The surface this binder covers is mostly helical, with a few loops, and mixes acidic side chains with nonpolar ones. It belongs to a tetratricopeptide repeat protein from Pasteurellaceae, and the sequence may be just one domain of that protein.

Target sequence: MKLNKTLLSTLLLSFAIASNVYAETAEEKFSRAVQYDKQQNYQAAFPIFKEFAEQGDASSQFNLGLMFSNGDGVSQDYHQAAKWYQKAAEQGYAKAQAMLGGMYGLGQGVRQNGAAAKMWIGKACDNGYRDVCDLYRELNGGK

The binder is a 113-residue nanobody (VHH), numbered sequentially along its chain.

Starting sequence: QVQLVESGGGLVQPGRSLRLSCAASGYNFRYNDFAWYRQAPGKQRELVASIFSNGLTYYADSVKGRFTISRDNGKNTVYLQMNSLKPEDTAVYYCNVGFEDYWGQGTQVTVSS

Modelled complex:
């Protein structure tokens, strides 16, 4: 899981200029969220991932989508999950493209749409998600 | 890093069932998608079934209705329930983490009269 370098650089510079004391970097804050998530402390992880997701970080947008899908630290909400997956998918995040494609295929959190499902699965394959390349081929009738 | 260990293969008669297990270790099991592949002698490895981190599943046409993929995040284990086995299901079965090039040793399934 990677934090966007531009976001990291901006946060580090702004934070350091505003303070004469050692301050937590954006990278350290993101690492805390990852550790909270590993410990299944989703209540602590969620607001941090939300902050970075709202700032455009694609991996954090994917993580919010997963948390909404599973009800981790928030009430389960497939509509919210699809919205966050879409933001990450539009940035080329392959796992989010695959998730969004699956949600369109089943009508989970979005209206079922086989064409959208095929398109997003194809994009995930193009971005190197090997399992979905085989799935994409299956959706194309075995080609 | 994820480490994958398949088990549950064996020799069975046509029409019988087997349940394969894939024990995975490493972080982020719940964030990972998993798949079962199989490779018969002289053939290329082929996708059998996939399961996403949100529980969505996909199956190859050749196994639809007979095989079921599932996961247990509490045990870090992925399963493949194989019902109504046919001789053409004979292969080494591998589990795989999607997007990663990690493969276990596989588990042999032989379906023979």
């Amino acid at each position: 899981m990677k934090l966007n370098k531009t976001l990291l650089s901006t946060l580090l510079l702004s934070f350091a200029i505003a303070s004469n004391v050692y301050a937590e970097t954006a990278e350290e804050k993101f690492s805390r969220a990852v550790q909270y998530d590993k410990q299944q402390n989703y209540q602590a992880a969620f607001p941090i991932f939300k902050e970075f997701a709202e700032q455009g970080d694609a991996s954090s947008q994917f993580n919010l989508g997963l948390m909404f899908s599973n009800g981790d630290g928030v009430s389960q909400d497939y509509h919210q999950a699809a919205k966050w997956y879409q933001k990450a998918a539009e940035q080329g995040y392959a796992k989010a493209q695959a998730m969004l494609g699956g949600m369109y295929g089943l009508g989970q959190g979005v209206r079922q749409n086989g064409a959208a499902a095929k398109m997003w699965i194809g994009k995930a394959c193009d971005n190197g998600y090997r399992d979905v390349c085989d799935l994409y081929r299956e959706l194309n009738g075995g080609k | 890093q994820v480490q994958l260990v398949e088990s549950g293969g064996g020799l069975v008669q046509p029409g019988r069932s087997l349940r394969l297990s894939c024990a995975a270790s490493g972080y982020n099991f719940r964030y990972n998608d998993f798949a079962w592949y199989r490779q018969a002698p002289g053939k290329q490895r082929e996708l059998v079934a996939s399961i996403f981190s949100n529980g969505l599943t996909y199956y190859a046409d050749s196994v639809k209705g007979r095989f079921t993929i599932s996961r247990d995040n509490g045990k870090n284990t992925v399963y493949l329930q194989m019902n109504s086995l046919k001789p053409e299901d004979t292969a080494v079965y591998y589990c795989n983490v999607g997007f990663e090039d990690y493969w276990g040793q596989g588990t042999q399934v032989t379906v023979s009269s």

All structures and binding outcomes here are computed predictions, and none is measured. Each mutant is made from, and compared with, the best design so far, called the working design. Mutations are always in the binder.

Would dropping p.Gly98Val/p.Asp101Val from the panel mean missing a better binder? No, binding is predicted to decline. In CDR3, Gly98 only grazes target Tyr129 and Asp131, and Asp101 grazes target Arg130. With both valines in place, the binder has no reliable modelled position, so the contacts cannot explain the loss.

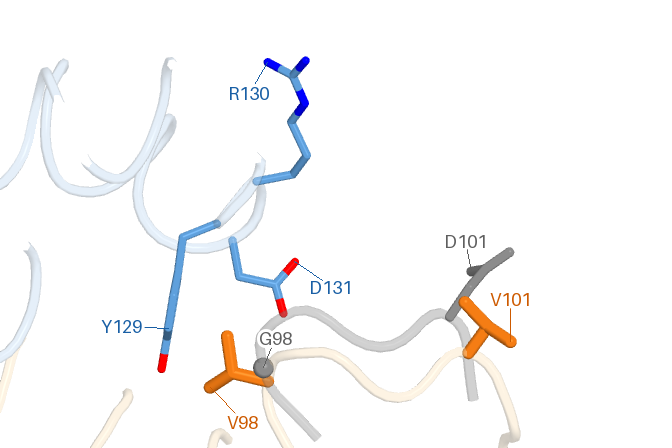
The site of p.Gly98Val/p.Asp101Val near target Tyr129, Arg130 and Asp131, with old side chains gray, new ones orange and target residues blue. Each close-up shows one of several predicted models, with close polar atoms joined by dashes; the description keeps to bonds found in a majority of the models.

In which direction does p.Asn54Trp/p.Tyr58Gln shift affinity? Downward, by prediction. In CDR2, Asn54 rests against target Met99 and Tyr58 against target Leu135. The mutant cannot be placed with confidence. Tryptophan may be too bulky, or glutamine a poor partner for leucine, but the two effects cannot be separated.

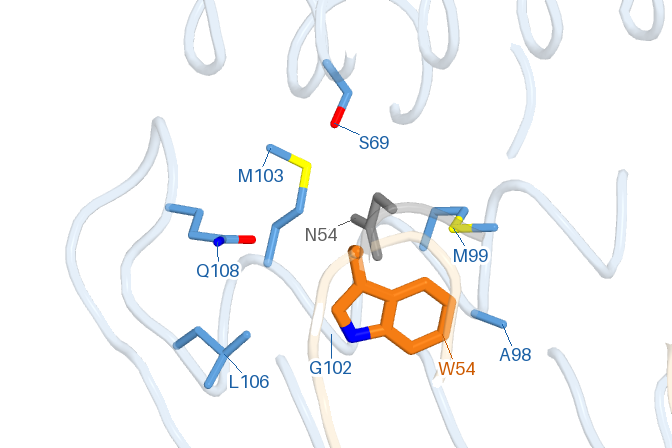
The p.Asn54Trp mutation near target Ala98, Met99 and Gly102.

Is p.Leu56Phe/p.Phe99Ser predicted to be the better binder? No, it comes out comparable. At CDR2 position 56, phenylalanine meets the same target residues as leucine, Gly102 and Leu106. In CDR3, Phe99 lies against target Gly128 and Tyr129, whereas serine just brushes target Asp131. Binder Tyr58 gains contact with target Glu138. Either the ring at 99 is dispensable or the other changes offset its loss.

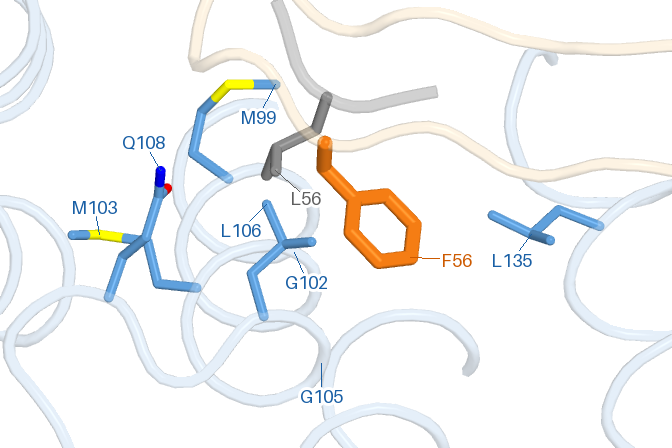
The p.Leu56Phe mutation near target Gly102, Met103 and Leu106.

How would binding shift if the binder took on p.Ser53Phe? It is predicted to weaken. Ser53 in CDR2 sits at the edge of contact with target Leu66, Asn70 and Met99. There may be too little room for a ring, although the mutant's placement is too uncertain to show a clash.

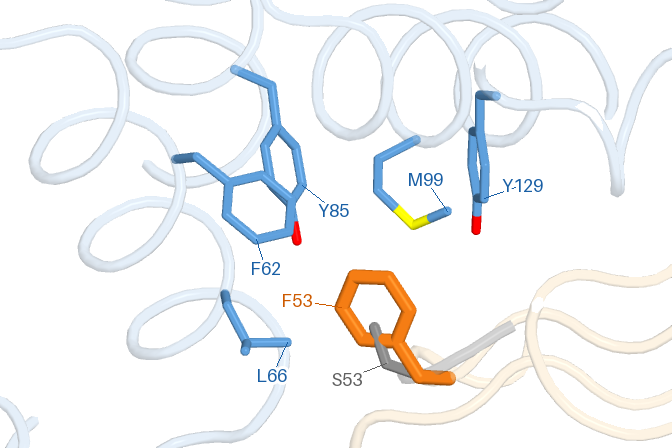
The p.Ser53Phe mutation near target Leu66, Tyr85 and Met99.

How does p.Tyr58Leu compare with the working design? It probably matches it in predicted binding. Leucine could plausibly replace tyrosine as a nonpolar partner for target Leu135, but no dependable arrangement of the complex emerges to support that idea.

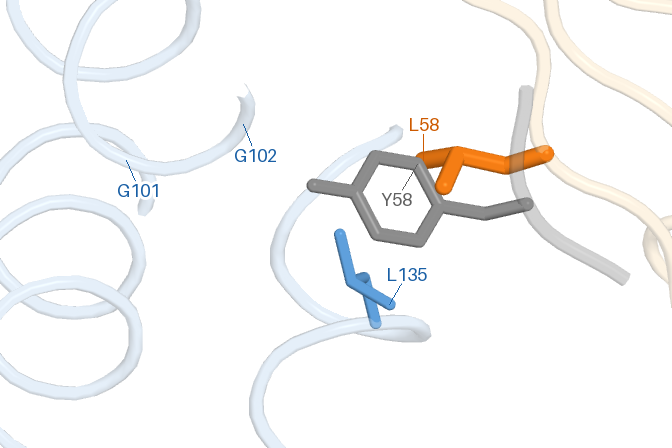
The p.Tyr58Leu mutation near target Gly101, Gly102 and Leu135.

Does predicted binding drop with p.Tyr58Phe/p.Phe99Asn? No, it climbs. Phe58 keeps the contact with target Leu135 and adds target Gly102, a nonpolar setting that may suit a ring without a hydroxyl. Asn99 gives up target Gly128, stays against target Tyr129 and gains a backbone-mediated hydrogen bond with target Asp131. Either mutation could be responsible, and both enter the working design.

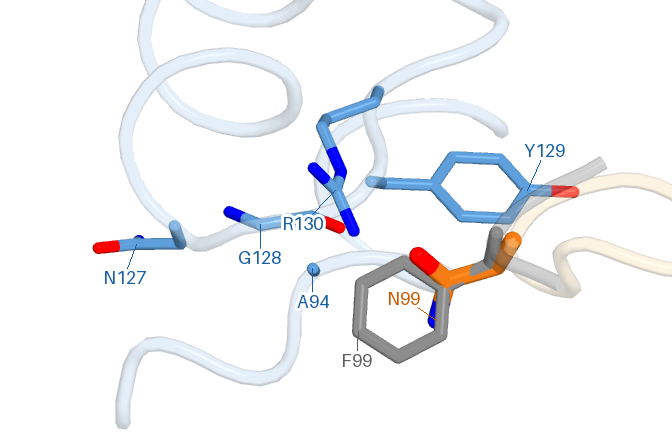
The p.Phe99Asn mutation near target Gly128, Tyr129 and Arg130.

Would leaving out p.Tyr31Arg mean missing a better binder? Yes, it is predicted to bind better. Tyr31 in CDR1 hydrogen-bonds to target Asp37, lies against that residue and target Asn63 and Leu66, and has a backbone hydrogen bond with target Lys95. Arginine trades these for salt bridges to target Asp37 and Asp72, and binder Arg30 gains contact with target Gln40. Bridging the aspartates probably outweighs the lost packing. Arg31 is carried forward.

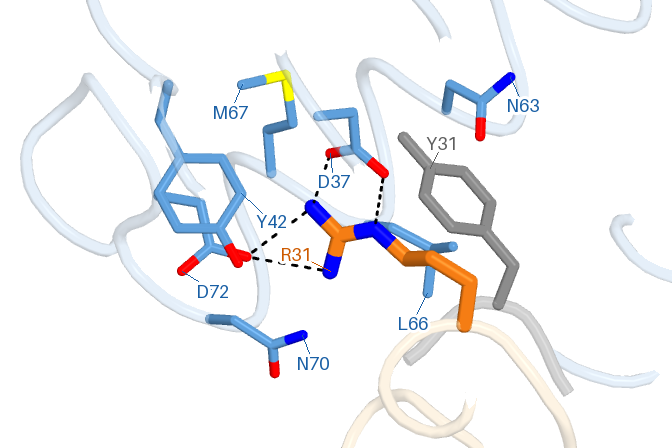
The p.Tyr31Arg mutation near target Asp37, Leu66 and Asp72.

Which way does p.Arg31Phe move affinity? It is expected to fall. Phenylalanine recovers tyrosine's packing against target Asp37, Asn63 and Leu66 and the backbone bond with target Lys95. However, the salt bridges go, and binder Arg30 loses target Gln40. A neutral ring seems a poor exchange in this acidic spot.

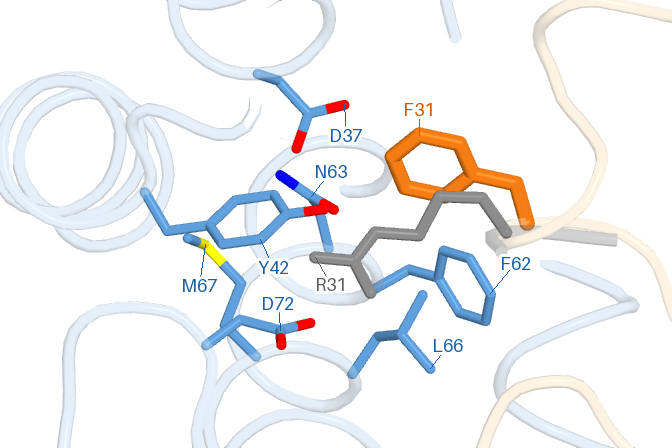
The p.Arg31Phe mutation near target Asp37, Asn63, Leu66 and Asp72.

Is p.Phe52Leu/p.Asn54Gly predicted to bind better? No, far worse. Phe52 in CDR2 covers target Ala98, Met99 and Val132, of which leucine keeps only Met99. Gly54 merely skims the surface where asparagine lay against Met99. Binder Leu56 shifts from target Leu106 to Met99, Phe58 gains target Ile121, and Arg30 loses target Gln40. Shrinking both side chains probably leaves the nonpolar patch poorly covered.

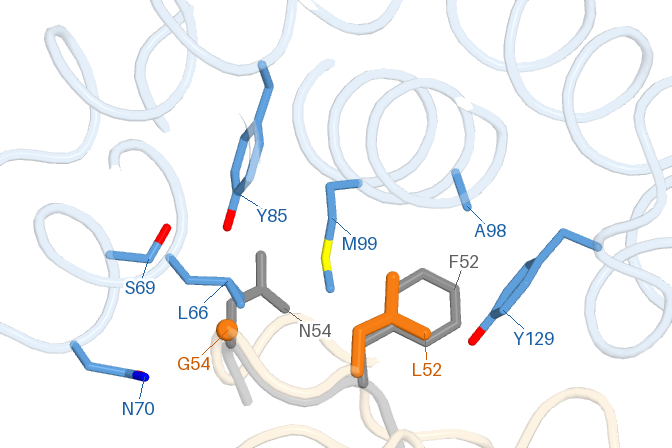
The p.Phe52Leu/p.Asn54Gly mutations near target Ser69, Ala98 and Met99.

What would p.Arg30Asn do to binding? Predicted binding stays about the same. In CDR1, asparagine keeps arginine's hydrogen bond to target Tyr42 but loses the contact with target Gln40 and the salt bridge to target Asp72. Binder Asn99 gains a hydrogen bond to the backbone of target Gly128. The charge at 30 looks dispensable, perhaps because Arg31 already pairs with Asp72. The working design keeps Arg30.

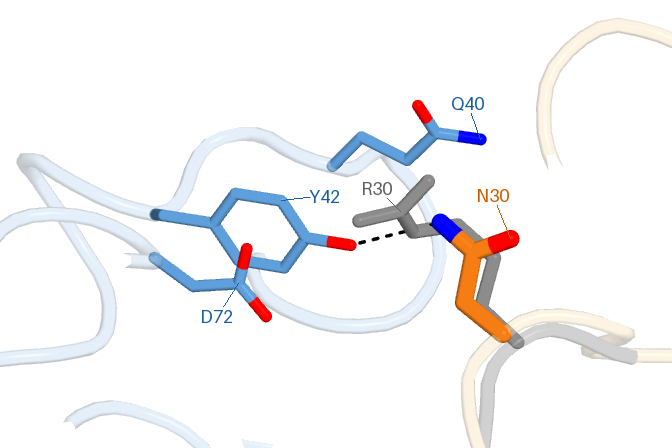
The p.Arg30Asn mutation near target Gln40, Tyr42 and Asp72.

How does p.Arg31Lys fare against the working design? It is predicted to underperform by a wide margin. Lysine keeps the positive charge, yet the complex no longer settles into a trustworthy arrangement. Charge alone appears insufficient. Arginine's longer reach and broad guanidinium group may be what lets it span target Asp37 and Asp72.

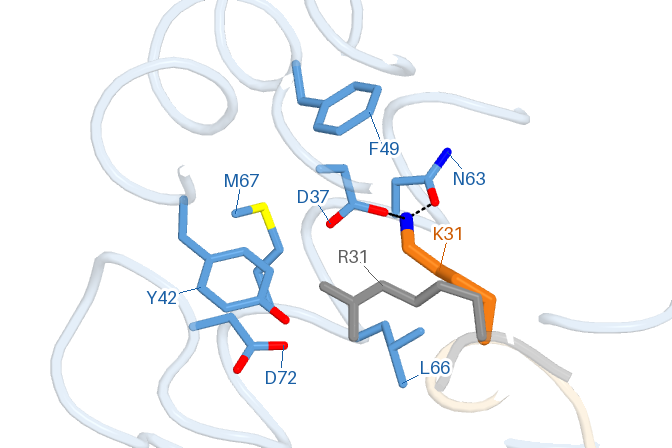
The p.Arg31Lys mutation near target Asp37, Tyr42 and Asp72.

Does p.Gly98Met lower predicted binding? No, it raises it. Glycine hardly reaches target Tyr129 and Asp131, while methionine settles against both, probably filling empty space. Valine here accompanied a loss, though alongside a second mutation, so methionine's length and flexibility may matter. Met98 joins the working design.

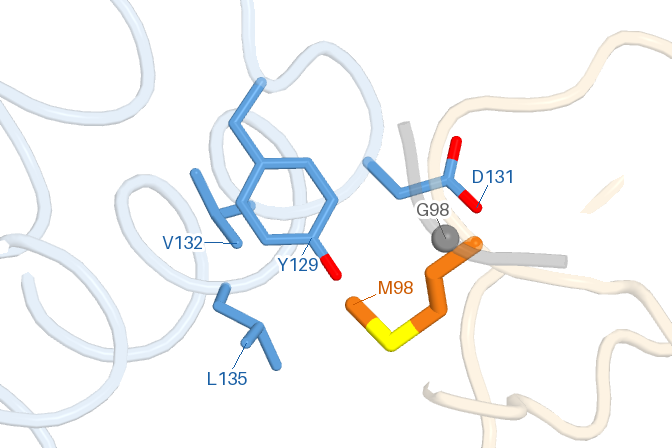
The p.Gly98Met mutation near target Tyr129, Asp131 and Val132.

Would skipping p.Phe52Asn/p.Asn54Ser mean missing a better binder? No, predicted binding declines. Phe52 now contacts target Ala98, Met99, Val132 and Leu135, and asparagine retains only Met99. Ser54 trades its contact with Met99 for hydrogen bonds to target Ser69 and Tyr85. Binder Leu56 gains target Gln108, and Phe58 swaps target Gly102 for Glu138. The new polar bonds apparently do not repay the lost nonpolar contact.

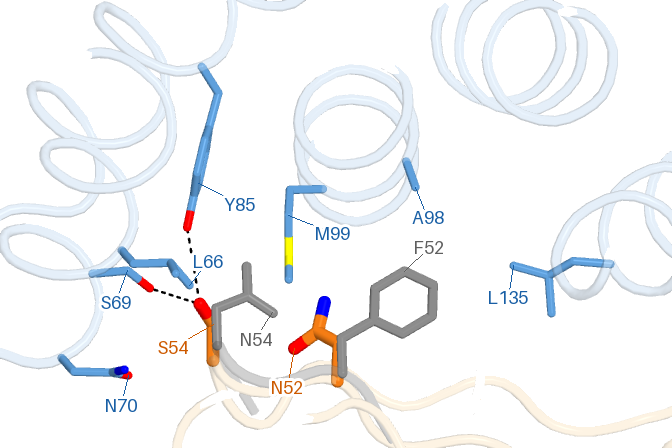
The p.Phe52Asn/p.Asn54Ser mutations near target Ser69, Tyr85, Ala98 and Met99.

In which direction does p.Asn28Lys/p.Phe58Ser push affinity? Sharply downward, by prediction. Asn28 in CDR1 touches target Lys38, whereas lysine finds no lasting partner, possibly because the like charges repel. Ser58 keeps target Leu135 but loses target Gly102. Binder Arg30 also loses target Gln40, framework Leu47 loses target Leu135, and Ser53 loses its backbone hydrogen bond with target Asn70. The interface loosens widely, and neither mutation can be singled out.

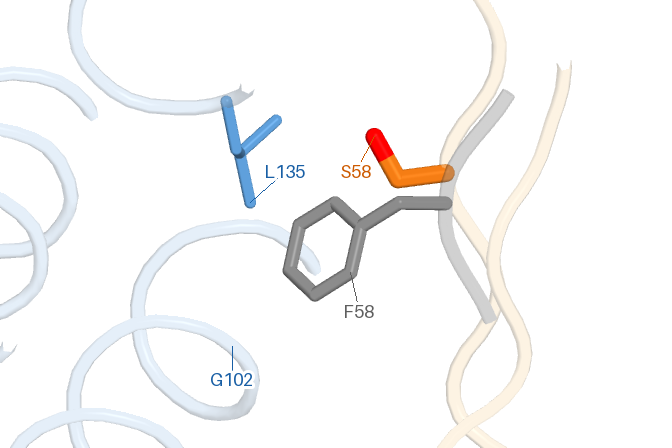
The p.Phe58Ser mutation near target Gly102 and Leu135.

Is p.Leu56Asp/p.Val97Thr the better binder in the prediction? No, it is much worse. Leu56 lies across target Gly102, Met103 and Leu106. Aspartate keeps only Leu106 and adds a hydrogen bond to target Gln108. In CDR3, Thr97 grazes target Asp131 just as valine does. Binder Ser53 gains target Leu66, while Phe52 loses target Val132. A charge on a nonpolar patch is a likely cause, though a structural effect of threonine cannot be excluded.

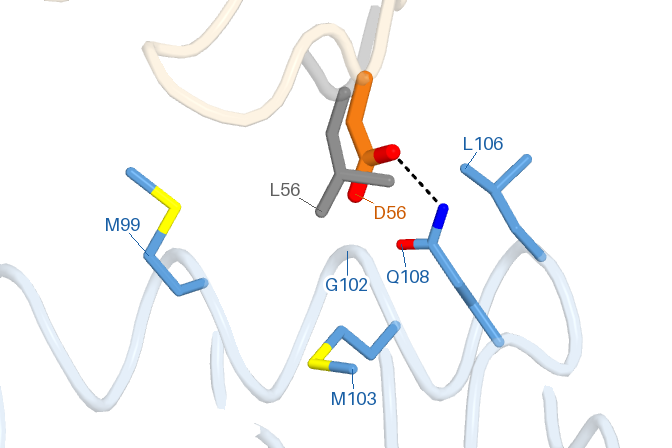
The p.Leu56Asp mutation near target Met103, Leu106 and Gln108.

How would binding respond to p.Arg31Ile? It would likely weaken in the model. Isoleucine touches target Leu66 and makes the backbone bond with target Lys95, but cannot form salt bridges. Binder Arg30 takes over target Asp37 while losing Gln40, Asn28 loses target Lys38, and Phe52 loses target Val132. A neighboring arginine seems unable to stand in for one at 31.

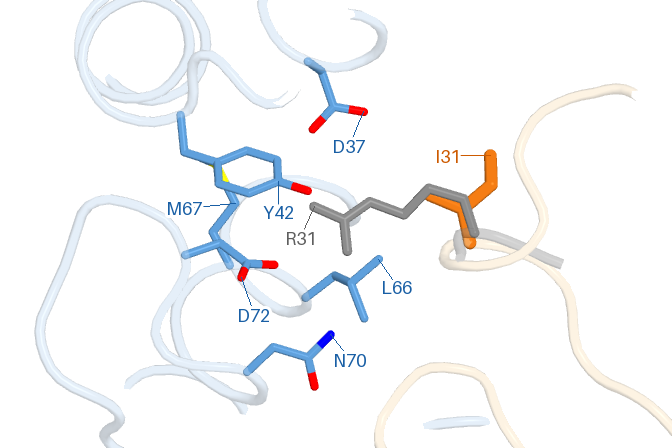
The p.Arg31Ile mutation near target Asp37, Leu66 and Asp72.

How does p.Leu56Ala/p.Thr57Tyr measure up to the working design? It is predicted to outperform it by a wide margin. Ala56 keeps target Gly102 and releases Met103 and Leu106. Next door in CDR2, Tyr57 lies against target Leu106, which threonine scarcely reached. Binder Phe52 and Phe58 both gain target Ile121, and Asn54 hydrogen-bonds to the backbone of target Met99, although Asn28 loses target Lys38. The smaller residue may let the loop sit closer while tyrosine takes over Leu106, but neither mutation is tested alone. Both are kept.

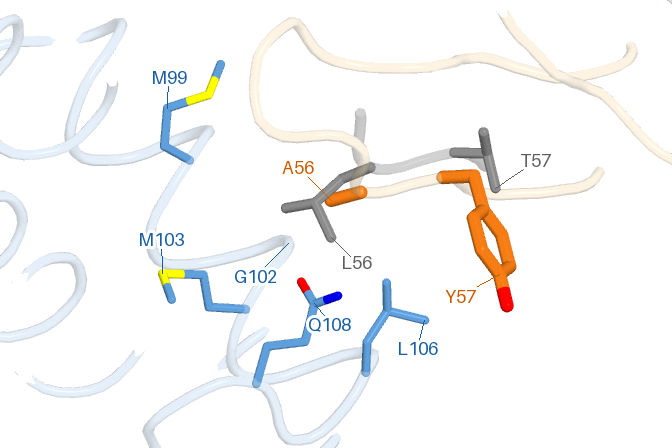
The p.Leu56Ala/p.Thr57Tyr mutations near target Gly102, Met103 and Leu106.

That mutant is the best design overall, carrying p.Tyr31Arg/p.Leu56Ala/p.Thr57Tyr/p.Tyr58Phe/p.Gly98Met/p.Phe99Asn. It is predicted to bind far better than the starting design, with a confidently modelled interface.

Final sequence: QVQLVESGGGLVQPGRSLRLSCAASGYNFRRNDFAWYRQAPGKQRELVASIFSNGAYFYADSVKGRFTISRDNGKNTVYLQMNSLKPEDTAVYYCNVMNEDYWGQGTQVTVSS

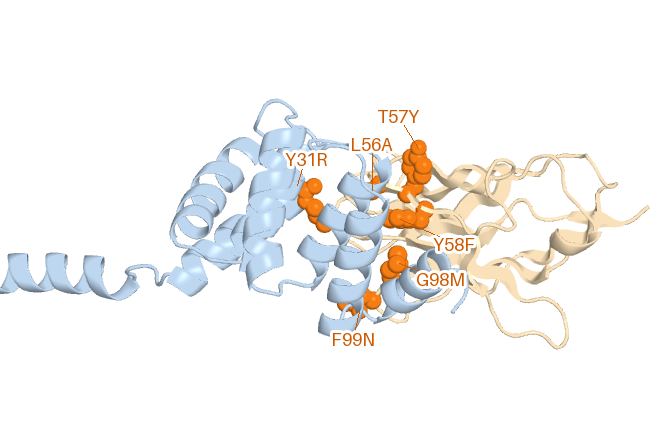
The whole final complex, with the target pale blue, the binder pale orange and side chains that differ from the start as orange spheres.

For this target, the predictions favor arginine at binder position 31, bridging target Asp37 and Asp72. Tyrosine, phenylalanine, isoleucine and even lysine do less well there, while position 30 tolerates asparagine. In CDR3, they favor methionine at 98 against target Tyr129, Asp131 and Val132, and a ring at 99 appears unnecessary.

In CDR2, the predictions favor covering the target's nonpolar helical face with rings: Phe52 over target Ala98, Met99, Ile121 and Val132, Tyr57 on target Leu106, and Phe58 over target Gly102, Ile121, Leu135 and Leu139. Between these, they favor a small Ser53, an Asn54 that bonds to the target backbone, and Ala56 paired with Tyr57. Binder Asp33, Tyr37 and Leu47 add contacts with target Tyr129, Asp134 and Leu135, though their importance is untested.

The predictions argue against a bulky ring at 53. Less certainly, because these mutations come in pairs, they also argue against shrinking 52, moving 54 to a much larger or smaller residue, placing aspartate at 56, or putting serine or glutamine at 58.